Mutating a helical minibinder against a spider mite cystatin domain-containing protein

A surface that mixes greasy side chains with acidic groups and flexible loops poses a double problem: a binder must shield the nonpolar parts from water without stranding the polar ones. The site considered here, on a cystatin domain-containing protein from Tetranychidae, was such a surface, and the binder was a 65-residue miniprotein with three helices. All structures were computed, and every effect on binding is a prediction drawn from them, not a measurement.

Target sequence: MKLILVIAVCLIGASHQFRFGGWQTSDANSETIKDLAQVATEHRNSQINSLYYRTLVEIKSAKQQVVNGMKYELTLVLADTNCAKQDAGAKLCPVGQGAAKEECVYTIWVESTKEEPAVTSSSCTDL

Starting binder sequence: DPTLIASIFLEIVIMYKKYLRENPNDKEARRRLRKYRRRFYRRAFKVLKENPELQEAFIKAEQAA

Here is the predicted structure of the unmutated complex.
């Protein structure tokens, strides 16, 4: 499992034209981006005043920038679910037909000396 | 995920190694590569010490880059 992740990271790095400075487009399908998108999703759920879990349904785009570690800008689509946040299976809850959706732009910083990613900004718009 | 941070620093290391193959005399980039390699290895040994197979895979990937 984790060996596949290590291989995917190496392949992504090898396939991108690297540029120092500025934002660069990242592969939205990479396991790193998926993990960070889930960090953002959990942050969203901690901030919203809803009893129901809001789940990630799409990573529209990802950008990254080497700035004393790595900064990420993720554009995500989240959708309401019918599962309570406290339910054990809430993270696996399917999206119902006609579920309300929102688009969120998240900035996450993995600072070179820190143990965890940090959400530095978020902005969500109803879809 | 305990591998997330190690993976991110590995990606940075790979980016600097690729750049330096094209620009071997860039001293600032070489200094930054040394910095990020130290941070990658610190994470690989600290966070993955209980999973030696995964730790070895990360180290081999860095060496192969």
């Amino acid at each position: 499992m984790k060996l596949i992740l290590v291989i995917a990271v190496c392949l992504i790095g090898a396939s991108h034209q690297f540029r120092f400075g500025g934002w660069q487009t990242s592969d939205a399908n990479s396991e790193t981006i998926k993990d960070l998108a889930q960090v953002a999703t959990e942050h969203r759920n901690s901030q919203i005043n809803s009893l129901y879990y809001r789940t990630l349904v799409e990573i529209k785009s990802a950008k990254q920038q080497v700035v004393n570690g790595m900064k990420y800008e993720l554009t995500l689509v989240l959708a309401d679910t019918n599962c309570a946040k406290q339910d054990a299976g809430a993270k696996l809850c399917p999206v119902g037909q006609g579920a309300a959706k929102e688009e969120c732009v998240y900035t996450i910083w993995v600072e070179s000396t820190k143990e965890e990613p940090a959400v530095t900004s978020s902005s969500c718009t109803d879809l | 995920d305990p591998t997330l941070i190690a993976s991110i620093f590995l990606e940075i290391v790979i980016m600097y190694k690729k750049y330096l193959r094209e620009n071997p005399n860039d001293k600032e980039a070489r200094r930054r590569l040394r910095k990020y390699r130290r941070r990658f290895y610190r994470r690989a040994f600290k966070v993955l010490k209980e999973n030696p197979e995964l730790q070895e895979a990360f180290i081999k990937a860095e060496q192969a880059a």

At the outset, the binder's first helix lay across target Thr32 and Leu36, on a helix, and target Val66, Met70, Tyr72 and Val110, on strands. Its second helix reached target Gly69 and the loop around target Glu115. Each round mutated the working design, meaning the best binder so far, and was judged against it.

Round 1 changed Lys18 to Ser in the first helix, and the predicted binding call was a loss. The lysine had hydrogen-bonded to the backbone of target Ala14 and His16, whereas serine only grazed His16, probably being too short to do more. Binder Leu4 also lost its packing against target Leu36.

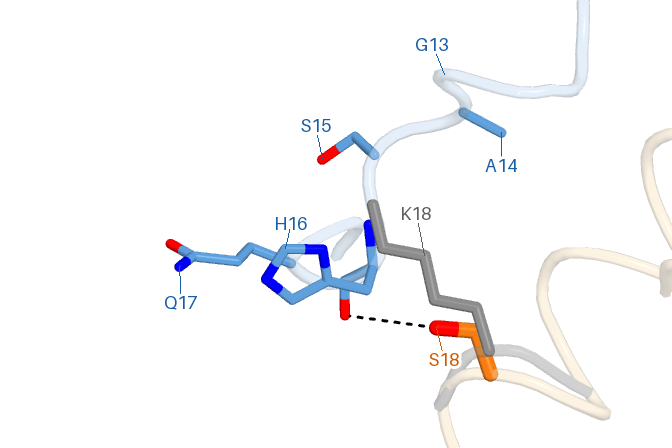
Lys18 to Ser beside target Ala14 and His16, with the old side chain in gray, the new one in orange and target residues in blue. Each close-up shows one of several predicted models, with close polar atoms joined by dashes; only those that persist from model to model count as bonds in the text.

In round 2, introducing Arg43 to Tyr in the second helix lowered the modeled affinity. Tyrosine kept a hydrogen bond to the backbone of target Lys114, but merely rested against target Glu115, where arginine had formed a salt bridge. The missing positive charge was a likely cause, although binder Ile5 also came away from target Val110.

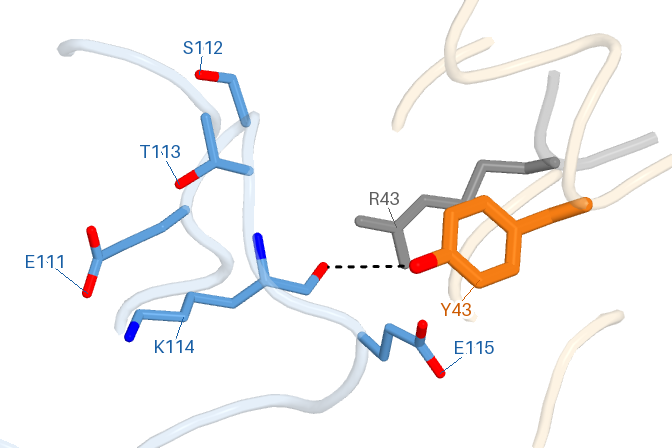
Arg43 to Tyr with target Lys114 and Glu115.

Round 3 incorporated Thr3 to Leu and Lys46 to Tyr, which together were expected to reduce affinity. Thr3, in the first helix, had only brushed target Lys2, while Lys46, in the second, had paired with target Glu115. Neither replacement held a steady contact. The lost salt bridge was the more plausible explanation, but the mutations were not tested separately.

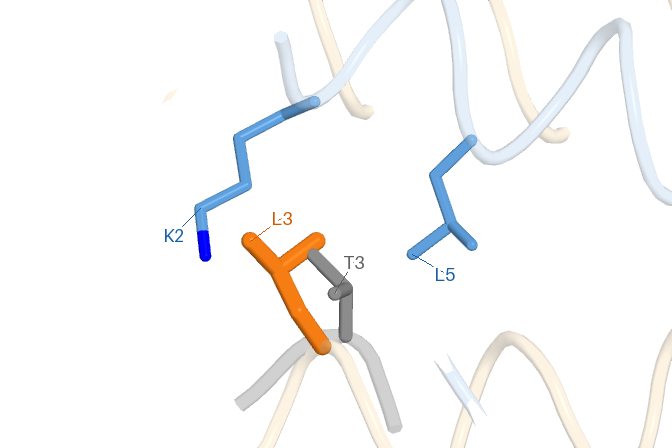
Thr3 to Leu with target Lys2 and Leu5.

Round 4 combined Asp1 to Arg, Arg43 to Tyr and Ala61 to Ser, and the computed result was a loss. At the binder's N-terminus, arginine replaced a carboxylate lying near the like-charged target Asp35 and formed a salt bridge with target Glu116. Tyr43, however, again gave up the salt bridge to target Glu115, and binder Ile5 again left target Val110. Position 61, in the third helix, made no steady contact either way. Any benefit from the new ion pair was apparently outweighed.

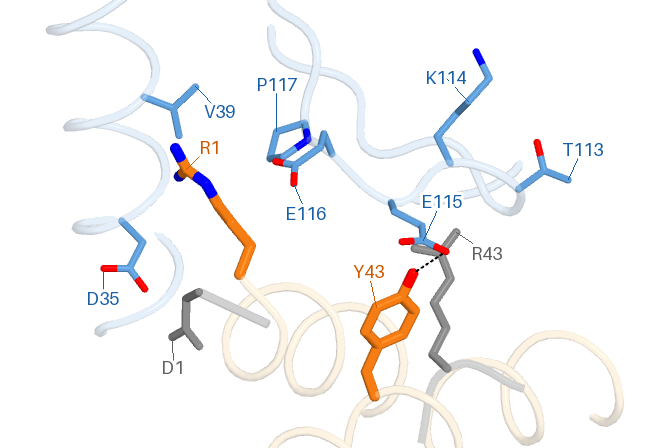
Asp1 to Arg and Arg43 to Tyr with target Asp35, Lys114, Glu115 and Glu116.

Introducing Ser7 to His, Tyr19 to Ile and Lys46 to Asn in round 5 lowered the predicted affinity. In the first helix, His7 gained a hydrogen bond to target Thr32, while Ile19 lost the tyrosine's packing on target Phe20. Asn46 abandoned the salt bridge to target Glu115. The binder also shifted: its Glu11 switched from target Gln64 to Thr32, its Lys35 reached target Asn68, and its Ile8 left target Met70. With so much rearranged, no single mutation could be blamed.

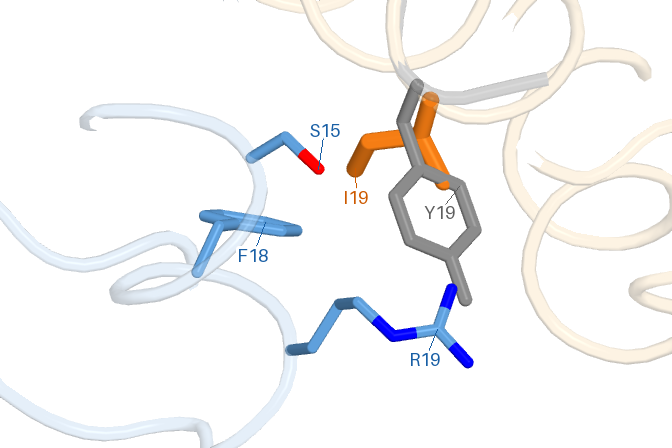
Tyr19 to Ile with target Ser15, Phe18 and Arg19, the old binder laid onto the new pose.

Incorporating Met15 to Phe in round 6 left the expected affinity about the same. This first-helix position stayed against target Val66 and exchanged target Phe18 for Phe20. Binder Tyr16 and Tyr36 gained packing on target Val66 and Ser112, respectively, while binder Ile5 lost target Val110. The patch seemed to accept either large nonpolar side chain, and the working design kept its methionine.

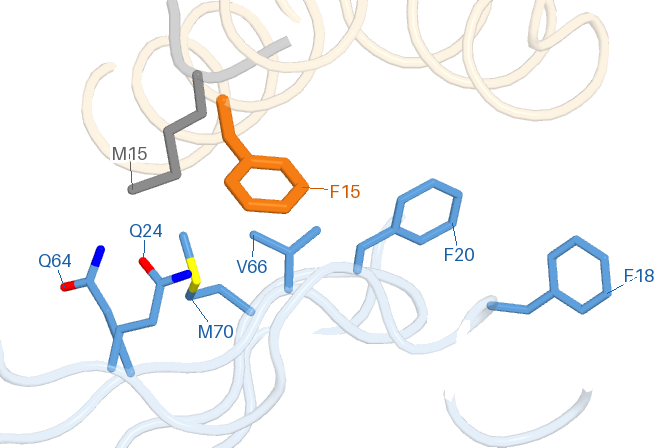
Met15 to Phe with target Phe18, Phe20 and Val66.

For Leu10 to Tyr and Leu54 to Lys, in round 7, the modeled binding call was a loss. Leu10, in the first helix, had skimmed target Val6 and Cys10, and tyrosine made no lasting contact. Position 54, in the third helix, had no steady partner before or after. Binder Leu4 lost target Leu36, but the contacts otherwise explained little.

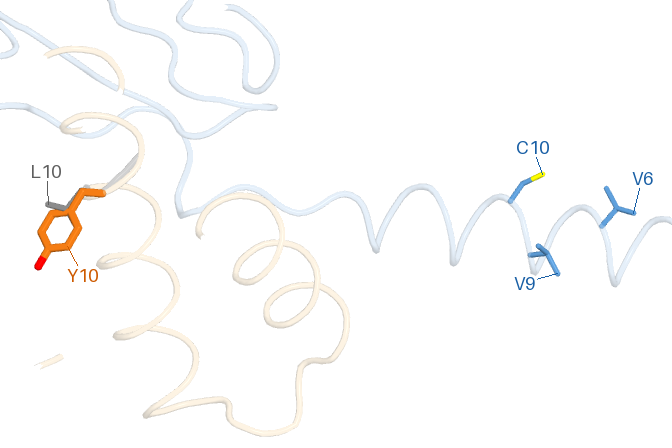
Leu10 to Tyr with target Val6, Val9 and Cys10.

In round 8, introducing Ala61 to Glu weakened predicted binding. Neither side chain held a contact with the target, though binder Leu4 once more parted from target Leu36. The effect was presumably indirect, and its cause was unclear.

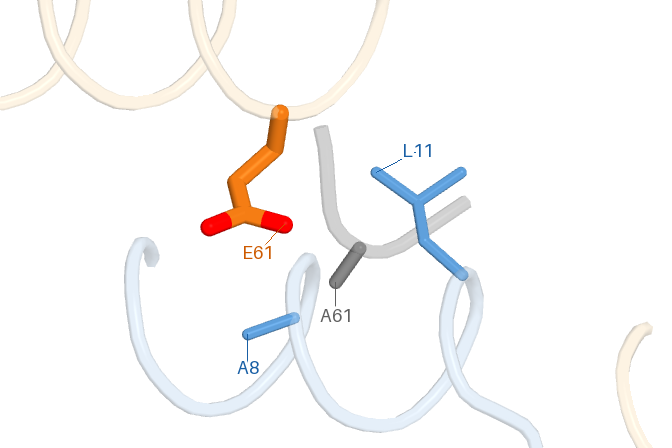
Ala61 to Glu with target Ala8 and Leu11, the old binder laid onto the new pose.

Round 9 incorporated Arg39 to His in the second helix, which was predicted to boost affinity. Arginine had scarcely met target Ser112, whereas histidine packed against it. Binder Arg42 and Arg43 both gained hydrogen bonds to that serine's backbone, and binder Phe9 reached target Gly69. The compact ring may have let the helix settle more snugly against the target loop. This variant became the working design.

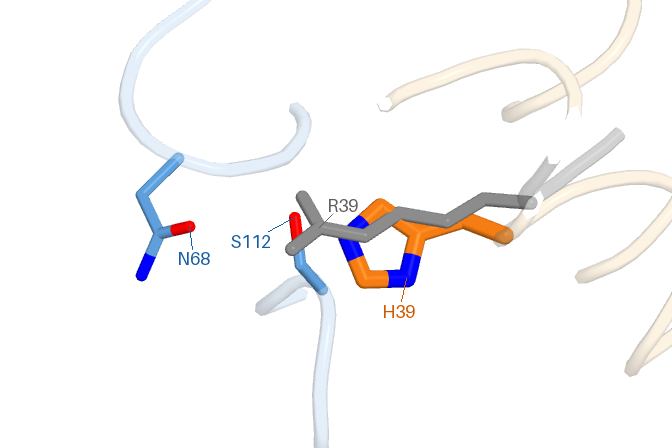
Arg39 to His with target Asn68 and Ser112.

The computed call for Ile14 to Leu, in round 10, was a loss. In the new working design, this first-helix isoleucine had no steady target contact. Leucine just reached target Val9, and binder Leu54 gained packing on target Leu3. These small additions did not account for the decline.

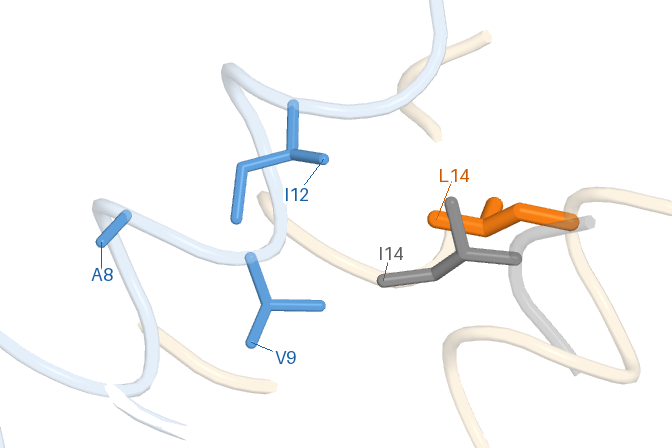
Ile14 to Leu with target Ala8, Val9 and Ile12.

Introducing Glu11 to Lys in round 11 lowered the expected affinity. The glutamate, midway along the first helix, had been lying against target Leu11, and lysine instead hydrogen-bonded to target Gln64. The new bond evidently did not compensate, perhaps because the charge reversal disturbed the surrounding electrostatic balance.

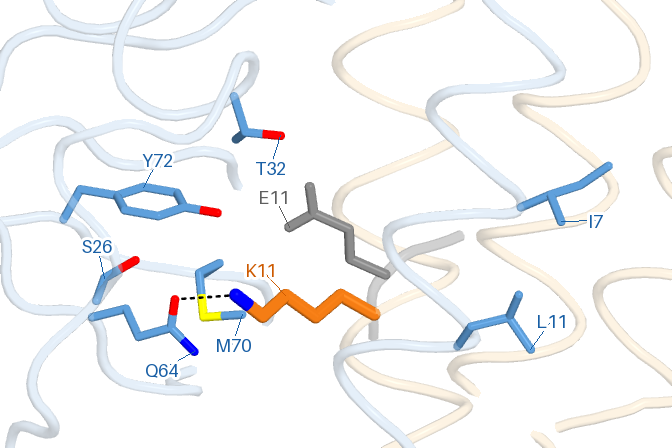
Glu11 to Lys with target Leu11, Thr32 and Gln64.

Round 12 incorporated Tyr16 to Asp, Lys46 to Glu and Phe58 to Met, and predicted affinity fell sharply. No reliable bound arrangement emerged, so only the old contacts could be read. Tyr16, in the first helix, had packed on target Phe20, Lys46 had paired with target Glu115, and Phe58, in the third helix, had by then no steady partner. Replacing an aromatic contact with a carboxylate and turning an ion pair into a repulsion were both plausible causes.

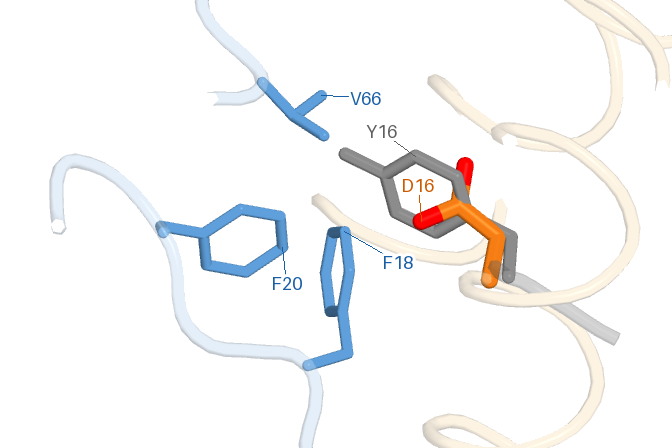
Tyr16 to Asp with target Phe18, Phe20 and Val66.

For Ile8 to Lys with Glu11 to Arg, in round 13, the modeled call was a large loss, and the binder could not be placed with confidence. Ile8 had sat among target Thr32, Met70, Tyr72 and Val110, a largely nonpolar setting where burying a charge should be costly. Yet arginine also reversed the charge at position 11, as lysine had in round 11, so both mutations may have contributed.

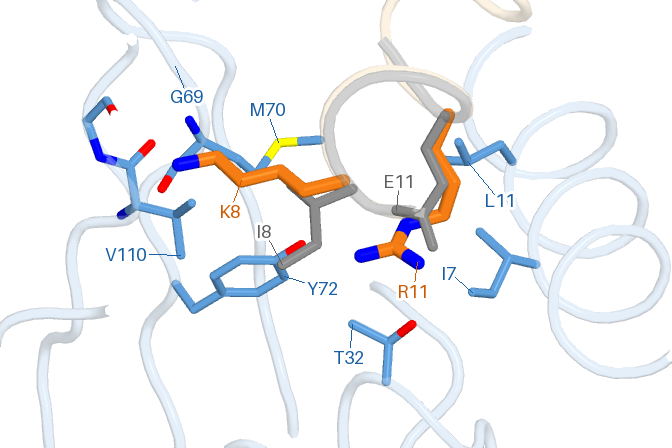
Ile8 to Lys and Glu11 to Arg with target Leu11, Thr32, Met70, Tyr72 and Val110, the variant laid onto the earlier design's pose.

In round 14, introducing Arg43 to Leu greatly lowered the computed affinity and left no dependable model of the complex. In the working design, this arginine hydrogen-bonded to the backbone of target Glu111, Ser112 and Lys114. A leucine side chain can donate no hydrogen bonds and carries no charge. Taken with round 2, the result suggested that this loop needed a long, positively charged donor.

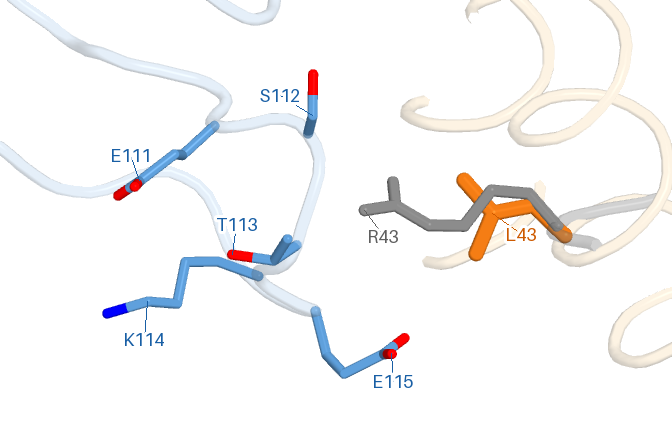
Arg43 to Leu with target Glu111, Ser112, Lys114 and Glu115, the variant laid onto the earlier design's pose.

Incorporating Ser7 to Arg and Tyr19 to Arg in round 15 was expected to boost affinity. Where serine had made no steady contact, Arg7 hydrogen-bonded to target Thr32 and formed a salt bridge with target Asp35. The binder shifted, positions 16 and 19 both left target Phe20, and binder Tyr36 gained packing on target Gly69. A long cation suited the acidic target helix and was the likelier source of the gain, although it was never tested alone. Both mutations entered the working design.

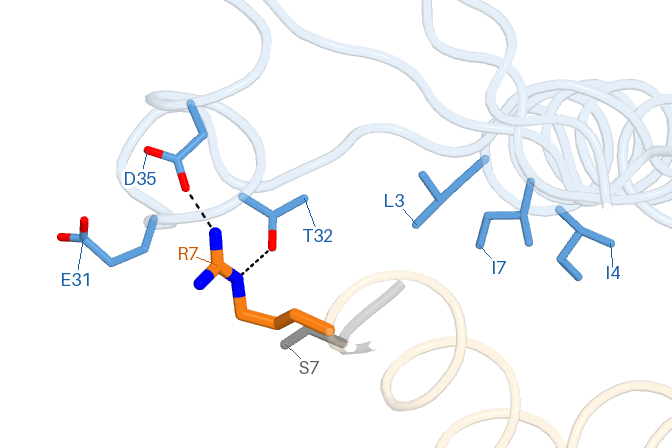
Ser7 to Arg with target Glu31, Thr32 and Asp35.

Round 16 brought together Phe9 to Tyr, Glu11 to Tyr and Met15 to Val, and the predicted call was a heavy loss, with the binder's placement left uncertain. Phe9 had packed on target Gly69 and Ser112, Glu11 now hydrogen-bonded to target Thr32, and Met15 had covered target Val66. An added hydroxyl, a bulky ring in place of a carboxylate, or a shortened nonpolar side chain could each have upset this face of the first helix.

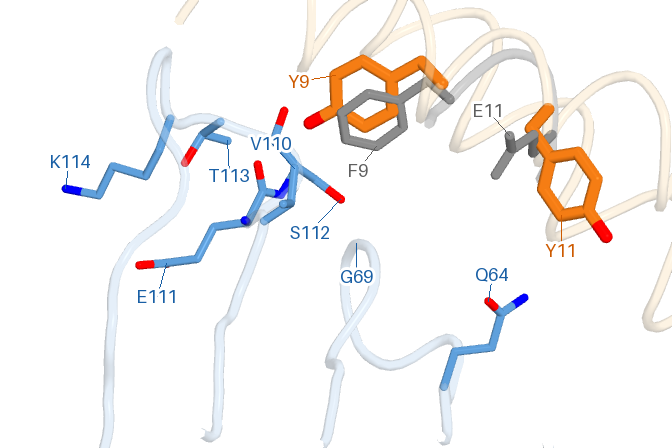
Phe9 to Tyr and Glu11 to Tyr with target Gln64, Gly69 and Ser112, the variant laid onto the earlier design's pose.

Introducing Ile5 to Val, Lys18 to Gln and Gln55 to Ala in round 17 raised the modeled affinity. The smaller valine kept the packing on target Val110 and Pro117. Position 18, unlike in round 1, had no steady contact to lose, and position 55, in the third helix, also stayed clear. Binder Asp1 gained a backbone hydrogen bond to target Glu116, binder Arg43 bonded to the backbone of target Glu115, and binder Ile8 reached target Leu36, while binder Phe9 left target Gly69. Trimming position 5 may have allowed a closer fit, but credit could not be divided. All three mutations were carried forward.

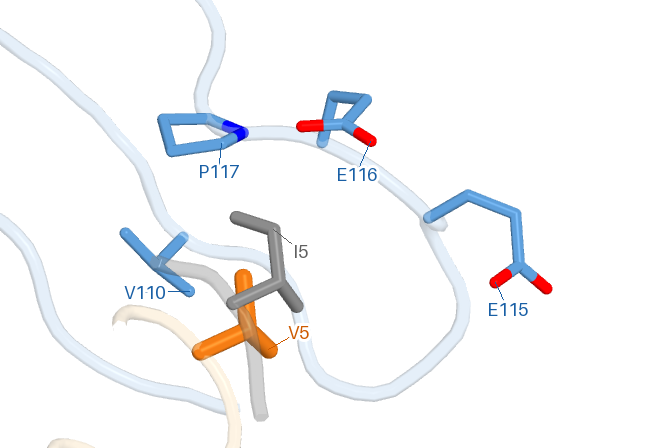
Ile5 to Val with target Val110, Glu116 and Pro117.

Round 18 incorporated Ile8 to Leu and Glu22 to Asn, which were predicted to reduce affinity severely, and no credible docked structure resulted. Ile8 had fitted among target Thr32, Leu36, Tyr72 and Val110, whereas Glu22, farther along the same helix, had no steady contact. Leucine is similarly nonpolar but branches differently, so shape may have mattered at position 8. An indirect effect of Asn22 could not be excluded.

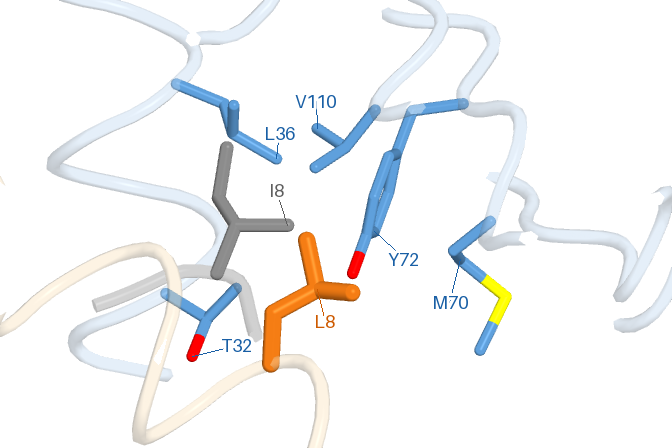
Ile8 to Leu with target Thr32, Leu36, Tyr72 and Val110.

The best design overall came from round 17 and carried Ile5 to Val, Ser7 to Arg, Lys18 to Gln, Tyr19 to Arg, Arg39 to His and Gln55 to Ala. Its interface was modeled with confidence, and it was predicted to bind far better than the starting binder.

Final binder sequence: DPTLVARIFLEIVIMYKQRLRENPNDKEARRRLRKYRRHFYRRAFKVLKENPELAEAFIKAEQAA

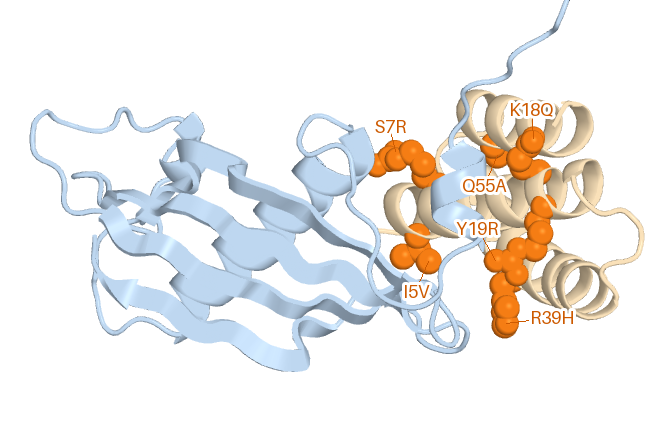
The whole final complex, with the target in pale blue, the binder in pale orange and side chains that differ from the start as orange spheres.

The predictions favored a nonpolar stripe along the binder's first helix: Leu4 against target Leu36, Val5 against target Val110 and Pro117, Ile8 at the center, and Ile12 and a large nonpolar residue at position 15 over target Val66. Around it they favored positive charges facing the target's acids, with binder Arg7 at target Glu31 and Asp35, and binder Arg42, Arg43 and Lys46 at target Glu115. The target's backbone offered further holds, for binder Tyr36 at Gly69 and for binder His39 and the neighboring arginines at Ser112. The clearest single-mutation evidence supported histidine at position 39 and arginine at position 43, and glutamate over lysine at position 11. Replacing Ile8 or Lys46 was also disfavored, although both were only changed alongside other residues. Extra positive charge or an extra hydrogen bond did not by itself ensure a predicted gain, and even positions without target contacts could not be assumed free to change.